The starting design is an antibody Fv that sits against the first helix and both chain ends of a phosphopantetheine-binding protein from Enterobacterales.

Target: MSNNLEQHVKTVISSCLVGREHALDNEALLVDQLFIDSLELVDIIISLNDVFGIEISGDEIIGLNTVGDLCLAVERQLAANGVI

Starting design: VH: EVQLQESGPGLVKPSQSLSLTCTVTGYSRHHLTDENWLRQLPGNKLEWMGYIDLDGDTYYNPSLKRRISITRDTSKNQFFLQLNSVTTEDTATYYCARAQVETLFAMIYWGQGTSVTVSS VL: DIQMTQTTSSLSASLGDRVTISCRASQDIKGNLNWYQQKPDGTVKLLIYYPSKLASGVPSRFSGSGSGTDYSLTISNLDQDDIATYFCQQDYDQPYTFGGGTKLEIK

Modelled complex:
Amino acid sequence: MSNNLEQHVKTVISSCLVGREHALDNEALLVDQLFIDSLELVDIIISLNDVFGIEISGDEIIGLNTVGDLCLAVERQLAANGVI
Amino acid sequence: EVQLQESGPGLVKPSQSLSLTCTVTGYSRHHLTDENWLRQLPGNKLEWMGYIDLDGDTYYNPSLKRRISITRDTSKNQFFLQLNSVTTEDTATYYCARAQVETLFAMIYWGQGTSVTVSS
Amino acid sequence: DIQMTQTTSSLSASLGDRVTISCRASQDIKGNLNWYQQKPDGTVKLLIYYPSKLASGVPSRFSGSGSGTDYSLTISNLDQDDIATYFCQQDYDQPYTFGGGTKLEIK
């Protein structure tokens, strides 16, 4: 994955986590390390979908455990839409 | 097609501020862009100066951090460079460039370049 | 800062030739490497990004390759329109940095 694309995804994730200064390493666990609850994760997905013009579905959320998983989900949707 | 055009004074006196405008025209379906400023110093030395993203967040080359400001007026499709306290070492050709998600944020559109001389 | 080195500053070749321009990064940039063409009038355009993807409208006789620290741009079937200076640029880490350029001249 392009490092610049990855950093743009992480910027969106960070904007949804106001007041929490965590390193967004790809290995970071969304629940156990970043303490993201179900509503926050949905808000992150809505923001990613809006910013990138993509459609990560609610059913895909269940399989997303790490920050890196979010980055890959964005990349997959951009590729599926022919953007990249 | 998207086009970028630099404008501003070609001559600036030492210790003053350099102010440039980049005007963006043309149609774009994608809004995820980074608006960059670059310069080419003597000897073909291209230097990335910084960019402003869609949220208005700015990212600067540390070599310029205390002197540079990048801002945007979305209503006019313009973004701006201000470089404070210039010296003769800031004499360069200045470029604006747009990076887009479609090229993985490589700079796909460039202005024509504008020559700026810093001299007494 | 990541230093980008183009050891060949000037290159002379004939129409129809194939040339390869080299670029080296001071550390692994994991393929985050772009190539730009600057024409004699100063105009710049993106040729190749991430290190082998062809930008829209760029002829397929341009190609990019490499990994790690070592990258190259290949121009096949040289044309008069290819008279330019070619720059590599990394976008792995800020500040983004450029090579010193390779000026291509046609004999």
């Amino acid at each position: 994955m392009s490092n610049n694309l990855e950093q743009h995804v992480k910027t969106v994730i960070s904007s949804c986590l106001v007041g929490r200064e965590h390193a967004l390493d790809n290995e970071a666990l969304l629940v156990d390390q970043l303490f993201i609850d179900s509503l926050e994760l949905v808000d992150i997905i809505i923001s990613l979908n809006d910013v990138f013009g993509i459609e990560i579905s609610g059913d895909e959320i269940i399989g997303l455990n790490t920050v890196g998983d979010l980055c890959l989900a964005v990349e997959r949707q951009l590729a599926a839409n022919g953007v990249i | 097609e998207v086009q970028l055009q630099e404008s501003g004074p070609g001559l600036v006196k030492p210790s003053q501020s350099l102010s440039l405008t980049c005007t963006v025209t043309g149609y774009s379906r994608h809004h995820l862009t980074d608006e960059n400023w670059l310069r080419q110093l003597p000897g073909n030395k291209l230097e990335w100066m910084g960019y402003i993203d869609l949220d208005g967040d700015t990212y600067y080359n540390p070599s310029l951090k205390r002197r540079i400001s990048i801002t945007r007026d979305t209503s006019k499709n313009q973004f701006f460079l201000q470089l404070n306290s210039v010296t003769t070492e800031d004499t360069a050709t200045y470029y604006c460039a747009r990076a887009q998600v479609e090229t993985l944020f490589a700079m796909i559109y460039w202005g024509q370049g504008t020559s700026v001389t810093v001299s007494s | 800062d990541i230093q980008m080195t183009q050891t060949t500053s000037s290159l002379s070749a004939s129409l129809g030739d194939r040339v390869t321009i080299s670029c080296r990064a001071s550390q692994d940039i994991k393929g985050n490497l772009n190539w730009y063409q600057q024409k004699p009038d100063g105009t710049v355009k993106l040729l190749i990004y991430y290190p082998s993807k062809l930008a829209s409208g760029v002829p397929s006789r341009f190609s990019g390759s490499g990994s790690g620290t070592d990258y190259s741009l290949t121009i096949s079937n040289l044309d008069q329109d290819d008279i330019a200076t070619y720059f590599c640029q990394q976008d792995y880490d800020q500040p983004y940095t450029f090579g010193g350029g390779t000026k291509l001249e046609i004999k």

Numbering is sequential along each chain, and residues given without a chain name belong to the target. Heavy-chain D34 and F105 meet H8, heavy-chain L32 rests on V51 and F52, and the light chain hydrogen-bonds along M1 to N4.

Every structure here, and every gain, loss or tie, is computed rather than measured. Each mutant is built on and compared with the baseline, the best design so far.

## Mutant 1

Heavy-chain D34 hydrogen-bonds to H8, heavy-chain F105 covers N4, L5 and H8, and light-chain Y96 bonds to N4. What does heavy-chain D34N+F105Q with light-chain Y96L do?

It ranks far lower, with no reliable pose. Altering both main partners of H8 may undermine the center of the interface.

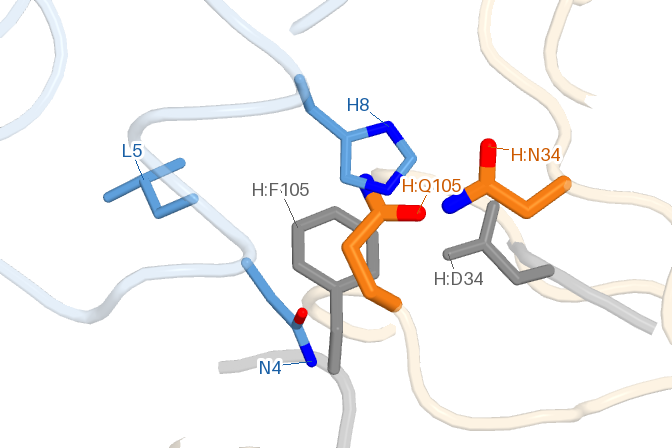
Heavy-chain F105Q+D34N near N4, L5 and H8, with old side chains gray, new ones orange and target residues blue. Only one of the repeated predictions is pictured each time, with dashes for its possible hydrogen bonds; the text counts only contacts that most of the models share.

## Mutant 2

How does heavy-chain Y51D with light-chain N32S+Y96L fare, when the old residues respectively graze H8, bond to the N3 backbone and bond to N4?

The predicted effect is strongly negative, and the placement is uncertain. Shorter serine and nonpolar leucine may give up the N-terminal hydrogen bonds.

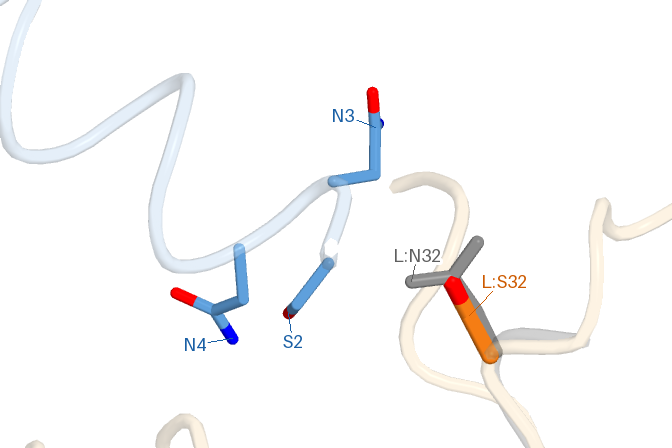
Light-chain N32S, overlaid on the baseline pose, near S2, N3 and N4.

## Mutant 3

Heavy-chain D34 bonds to H8, and light-chain N32 and Y92 both bond to N3. What follows from heavy-chain D34V with light-chain N32Y+Y92S?

The mutant ranks far lower. The pose shifts, and the new tyrosine lies on M1 and S2. Valine touches H8 but cannot hydrogen-bond to its ring, a plausible cost.

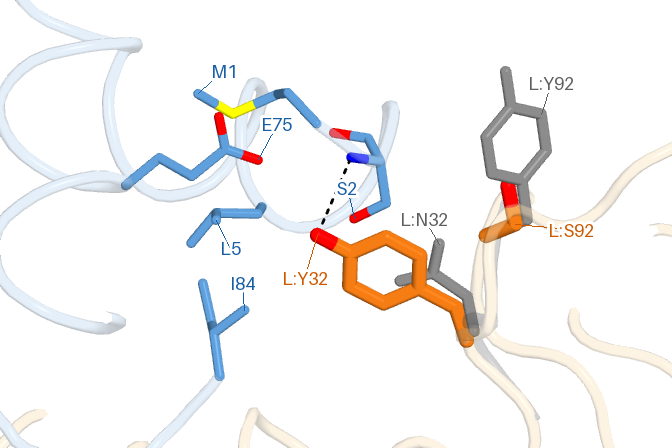
Light-chain N32Y+Y92S near M1, S2 and L5, with the old binder overlaid on the new pose.

## Mutant 4

Heavy-chain H31 and D55 have no lasting contacts, and light-chain D91 only brushes N4. What about heavy-chain H31R+D55Y with light-chain D91N?

These mutations are predicted to boost binding, and this becomes the baseline. In a shifted pose, arginine bonds to the D50 backbone and touches G53, tyrosine covers T11, V12 and S15, and asparagine's backbone bonds to N4. Heavy-chain L32 adds H8, V12 and a backbone bond to V51. Covering more of the helix probably helps, though no single mutation can be credited.

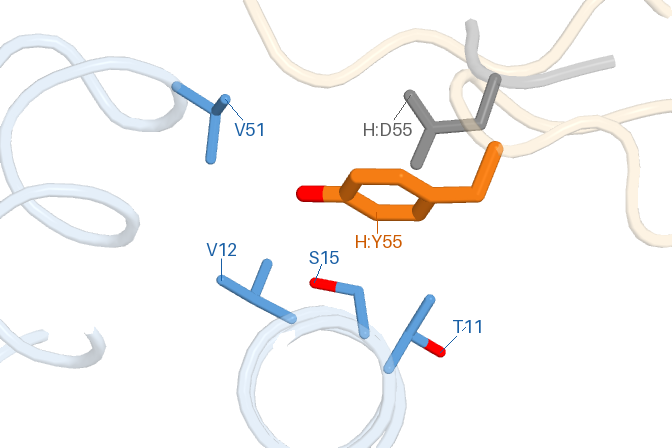
Heavy-chain D55Y beside T11, V12 and S15.

## Mutant 5

Heavy-chain R31 holds the D50 backbone, heavy-chain L54 grazes V51, and heavy-chain V101 touches F52. How does heavy-chain R31F+L54Y+V101Y compare?

It is predicted to destabilize the complex greatly. Heavy-chain Y101 reaches L78, but the other new rings find no steady partner. Losing the bonds to the D50 and V51 backbones likely outweighs the extra packing.

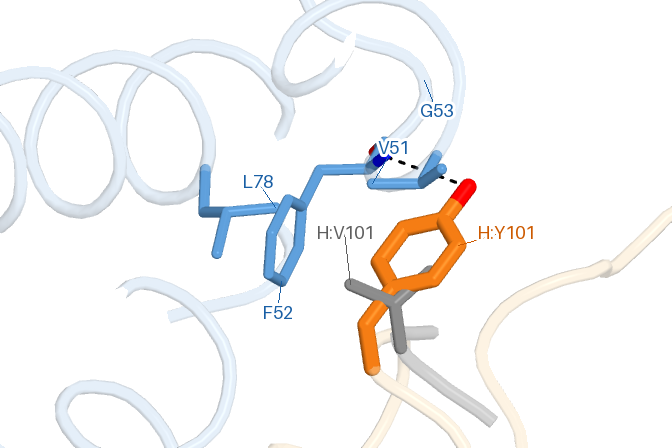
Heavy-chain V101Y near F52 and L78.

## Mutant 6

What happens with heavy-chain R31I+Y55D, which replaces the partners of D50 and G53 and of T11, V12 and S15?

The design ranks far lower. Isoleucine only skims V51 to G53, and aspartate leaves the helix uncovered. This suggests that at least one of the replaced residues contributed to the earlier gain.

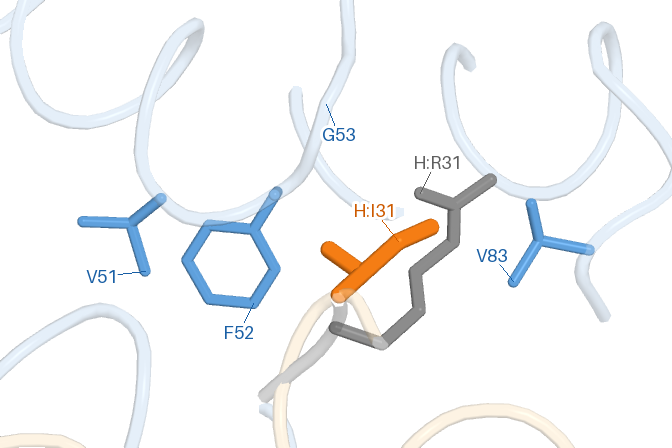
Heavy-chain R31I near V51, F52 and G53, with the old binder overlaid on the new pose.

## Mutant 7

Heavy-chain Y51 grazes H8, heavy-chain F105 lies on H8 and F52, and light-chain Y50 touches I84. Where does heavy-chain Y51W+F105E with light-chain Y50V lead?

Predicted binding is greatly diminished. The antibody moves elsewhere, with tryptophan on L39 and glutamate at S38 and V42. A charge probably suits the original pocket by F52 poorly.

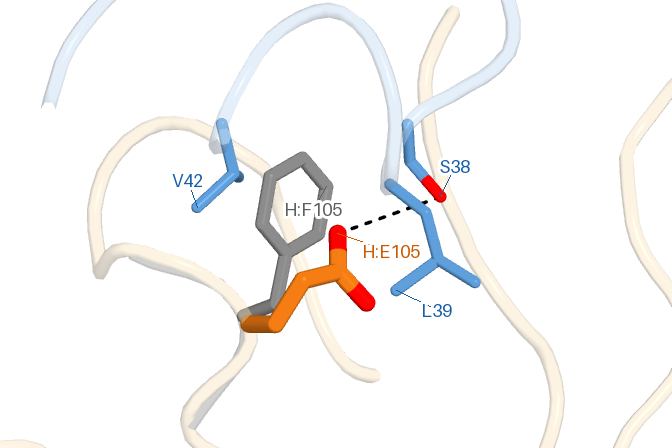
Heavy-chain F105E near S38, L39 and V42, with the old binder overlaid on the new pose.

## Mutant 8

Heavy-chain D53 brushes T11, while light-chain Y50 rests on I84. What is the effect of heavy-chain D53E with light-chain Y50E?

The predicted effect is strongly negative. Heavy-chain E53 still only brushes T11, and light-chain E50 bonds to S2 instead of covering I84. Heavy-chain R31 trades its backbone bond for a salt bridge with D50. These polar contacts apparently cannot replace the lost packing.

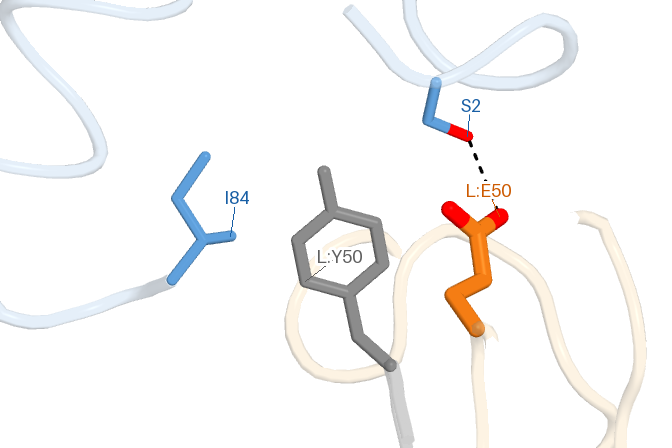
Light-chain Y50E near S2 and I84.

## Mutant 9

Heavy-chain L32 nestles among H8, V12, V51 and F52, light-chain Y92 touches N3, and light-chain Y96 grazes N4 and H8. How does heavy-chain L32F with light-chain Y92A+Y96F rank?

It ranks far lower. No dependable pose emerges, so contacts cannot show which mutation is responsible.

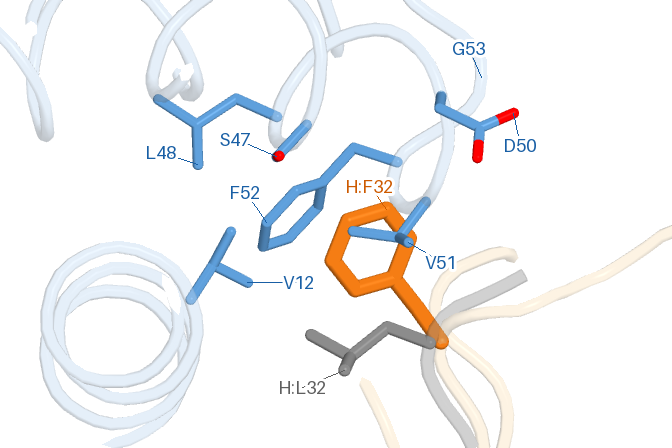
Heavy-chain L32F, overlaid on the baseline pose, near V12, V51 and F52.

## Mutant 10

What does heavy-chain L32S+D34Y with light-chain Y92N do to the leucine in that hydrophobic patch, the bond to H8 and the packing on N3?

It is predicted to destabilize the complex substantially. Serine keeps only V51, tyrosine touches H8 without bonding, and asparagine bonds to the N3 backbone. The emptied patch and missing H8 bond are likely causes.

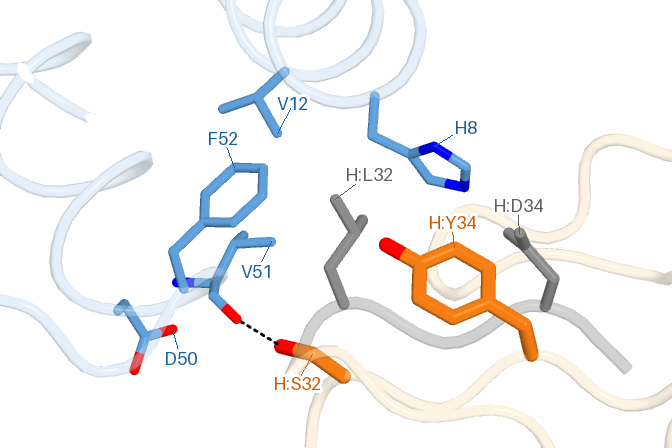
Heavy-chain L32S+D34Y near H8, V12, V51 and F52.

## Mutant 11

Heavy-chain Y59 skims T11, heavy-chain F105 covers H8 and F52, and the backbone of light-chain N91 bonds to N4. What comes of heavy-chain Y59F+F105L with light-chain N91L?

The ranking is essentially unchanged, and the baseline stays. The pose differs, however: heavy-chain L105 sits on S38, L39 and V42, while the other new residues lack steady contacts. The tie therefore says little about tolerance at the original site.

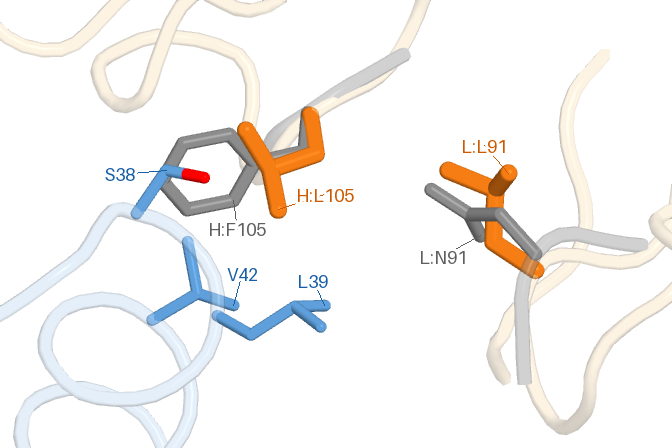
Heavy-chain F105L and light-chain N91L with S38, L39 and V42, the old binder overlaid on the new pose.

## Mutant 12

Light-chain N32 bonds to S2, and light-chain K53 bonds to the G82 backbone and touches I84. How does light-chain N32D+K53N fare?

It ranks higher and becomes the baseline. Aspartate keeps S2 and adds bonds to the N3 and N4 backbones, while asparagine merely grazes V83 and I84. A carboxylate suits the free backbone NH groups at a helix's start, which may explain the gain, although neither mutation is tested alone.

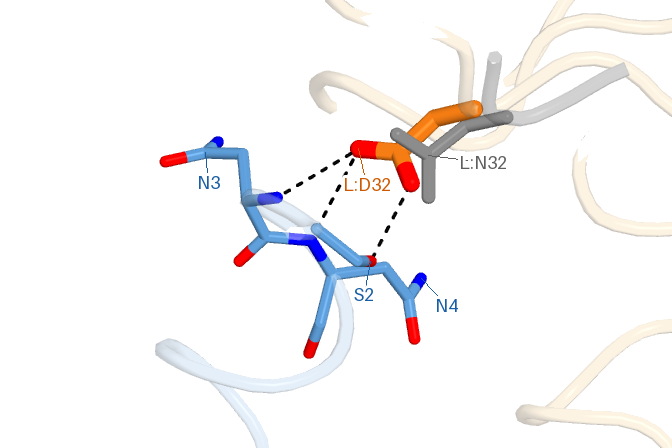
Light-chain N32D beside S2, N3 and N4.

## Mutant 13

Heavy-chain H30 brushes D50 and V51, heavy-chain L32 fills the hydrophobic patch, and light-chain N53 grazes V83 and I84. What about heavy-chain H30Y+L32I with light-chain N53M?

The predicted effect is negative. Tyrosine gains F52 and V83, and methionine hardly reaches I84. Isoleucine misses V12 and heavy-chain R31 loses its D50 backbone bond, either of which could be the cost.

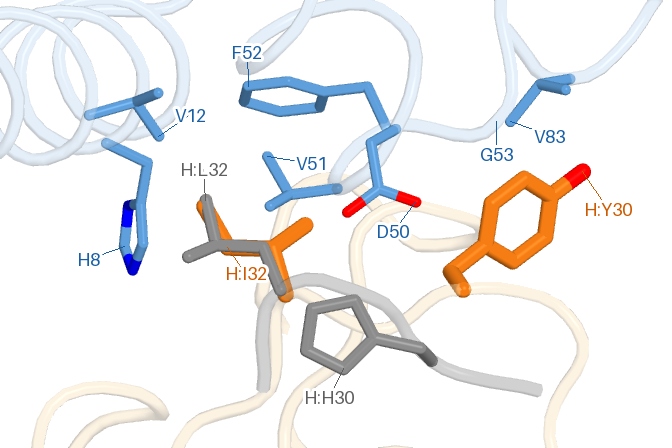
Heavy-chain L32I+H30Y near V12, V51, F52 and V83.

## Mutant 14

Heavy-chain F105 spans H8 and F52, and light-chain Y49, in the framework, packs against V83 and bonds to its backbone. What does heavy-chain F105L with light-chain Y49M change?

The pair is predicted to diminish binding sharply. Leucine keeps H8 but loses F52, and methionine has no steady contact. At this site, one or both rings seem needed for their reach.

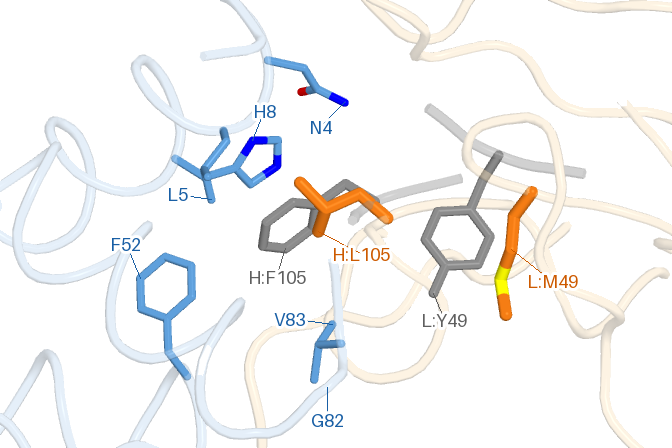
Heavy-chain F105L and light-chain Y49M near H8, F52 and V83.

## Mutant 15

Heavy-chain R29 has no steady partner, heavy-chain L32 touches H8, V12, V51 and F52, and light-chain N53 skims V83 and I84. How does heavy-chain R29H+L32V with light-chain N53K compare?

It ranks lower. Histidine and lysine make no lasting contacts, and valine retains only V51 and F52. It is probably too short to bridge to the first helix.

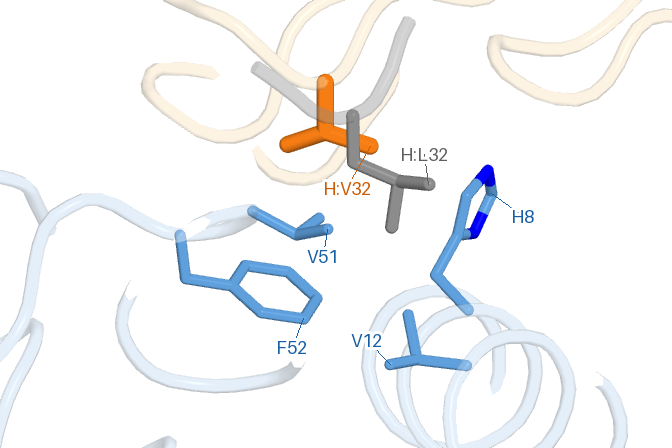
Heavy-chain L32V near H8, V12, V51 and F52.

## Mutant 16

Heavy-chain R31 bonds to D50, light-chain D32 to S2, N3 and N4, and light-chain Y96 to N4. What follows from heavy-chain R31G with light-chain D32S+Y96P?

The complex is predicted to be far less stable. Glycine just grazes V51, serine just grazes S2, and proline has no steady partner. Stripping hydrogen bonds from both ends of the interface likely accounts for it.

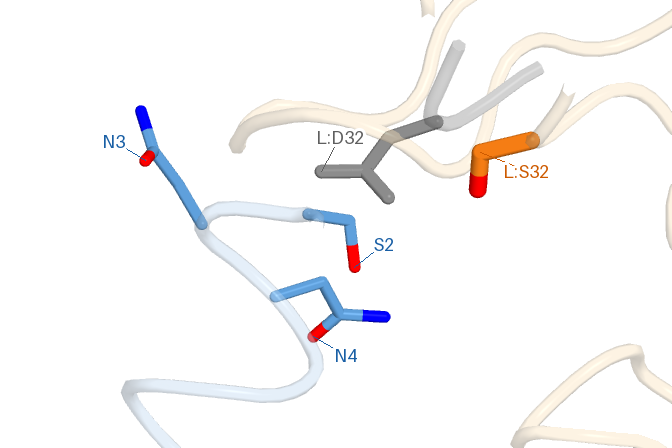
Light-chain D32S near S2, N3 and N4.

## Mutant 17

Heavy-chain L32 occupies the hydrophobic patch, while light-chain Y92 and Y96 bond to N3 and N4. What is the result of heavy-chain L32F with light-chain Y92R+Y96R?

The mutant ranks far lower. Phenylalanine keeps the patch and adds T11, and the arginines still reach N3 and N4. Bonds to N3 and the D50 backbone disappear, but the contacts hardly explain so large a drop.

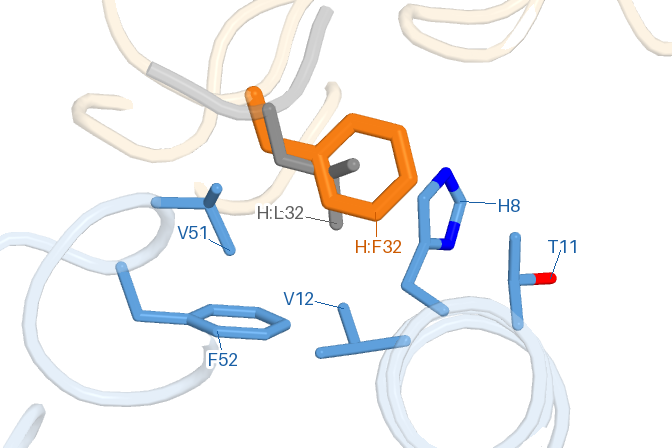
Heavy-chain L32F among H8, T11, V12, V51 and F52.

## Mutant 18

Heavy-chain Y55 covers T11, V12 and S15, light-chain D32 holds S2 to N4, and light-chain Y49 holds V83. How does heavy-chain Y55L with light-chain D32E+Y49G do?

The predicted effect is strongly negative. Glutamate preserves the aspartate's bonds, but leucine reaches only T11 and glycine lets go of V83. The lost tyrosines are the likelier cause.

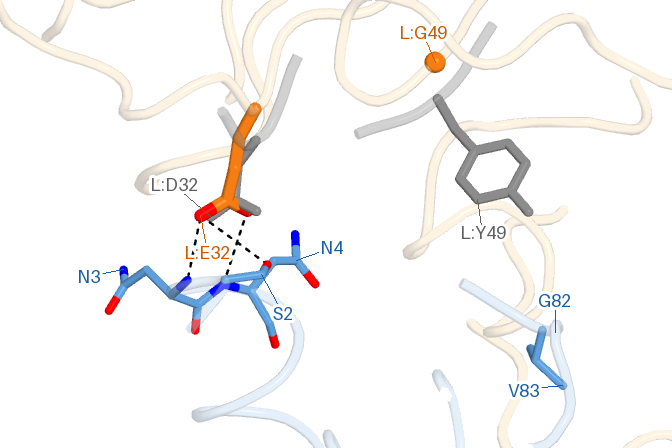
Light-chain D32E+Y49G near S2, N3, N4 and V83.

## What the target favors

The best design is mutant 12, which carries heavy-chain H31R+D55Y and light-chain N32D+K53N+D91N. It ranks far higher than the start, and its interface is predicted with confidence.

Final design: VH: EVQLQESGPGLVKPSQSLSLTCTVTGYSRHRLTDENWLRQLPGNKLEWMGYIDLYGDTYYNPSLKRRISITRDTSKNQFFLQLNSVTTEDTATYYCARAQVETLFAMIYWGQGTSVTVSS VL: DIQMTQTTSSLSASLGDRVTISCRASQDIKGDLNWYQQKPDGTVKLLIYYPSNLASGVPSRFSGSGSGTDYSLTISNLDQDDIATYFCQQNYDQPYTFGGGTKLEIK

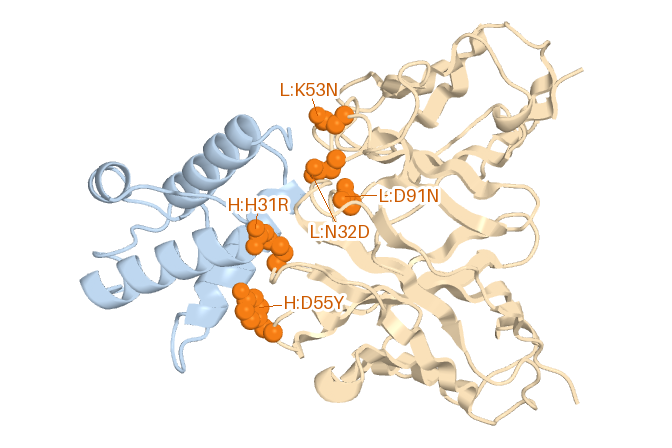
The final complex, with the target pale blue, the binder pale orange and side chains that differ from the start as orange spheres.

The predictions favor a hydrophobic core on H8, V12, V51 and F52, filled by leucine at heavy-chain 32 and phenylalanine at heavy-chain 105, with heavy-chain D34 hydrogen-bonding to H8. Beside it, they favor tyrosine at heavy-chain 55 over T11, V12 and S15, and arginine at heavy-chain 31 reaching the D50 backbone.

On the light chain, they favor a carboxylate at position 32 for S2 to N4, and tyrosines at 49, 50, 92 and 96 that pack and hydrogen-bond along the target's termini.

They disfavor smaller or charged residues in the core, replacing the contacting tyrosines, and trading hydrogen bonds for extra bulk. Because every mutant combines mutations, each preference for a single position remains an inference.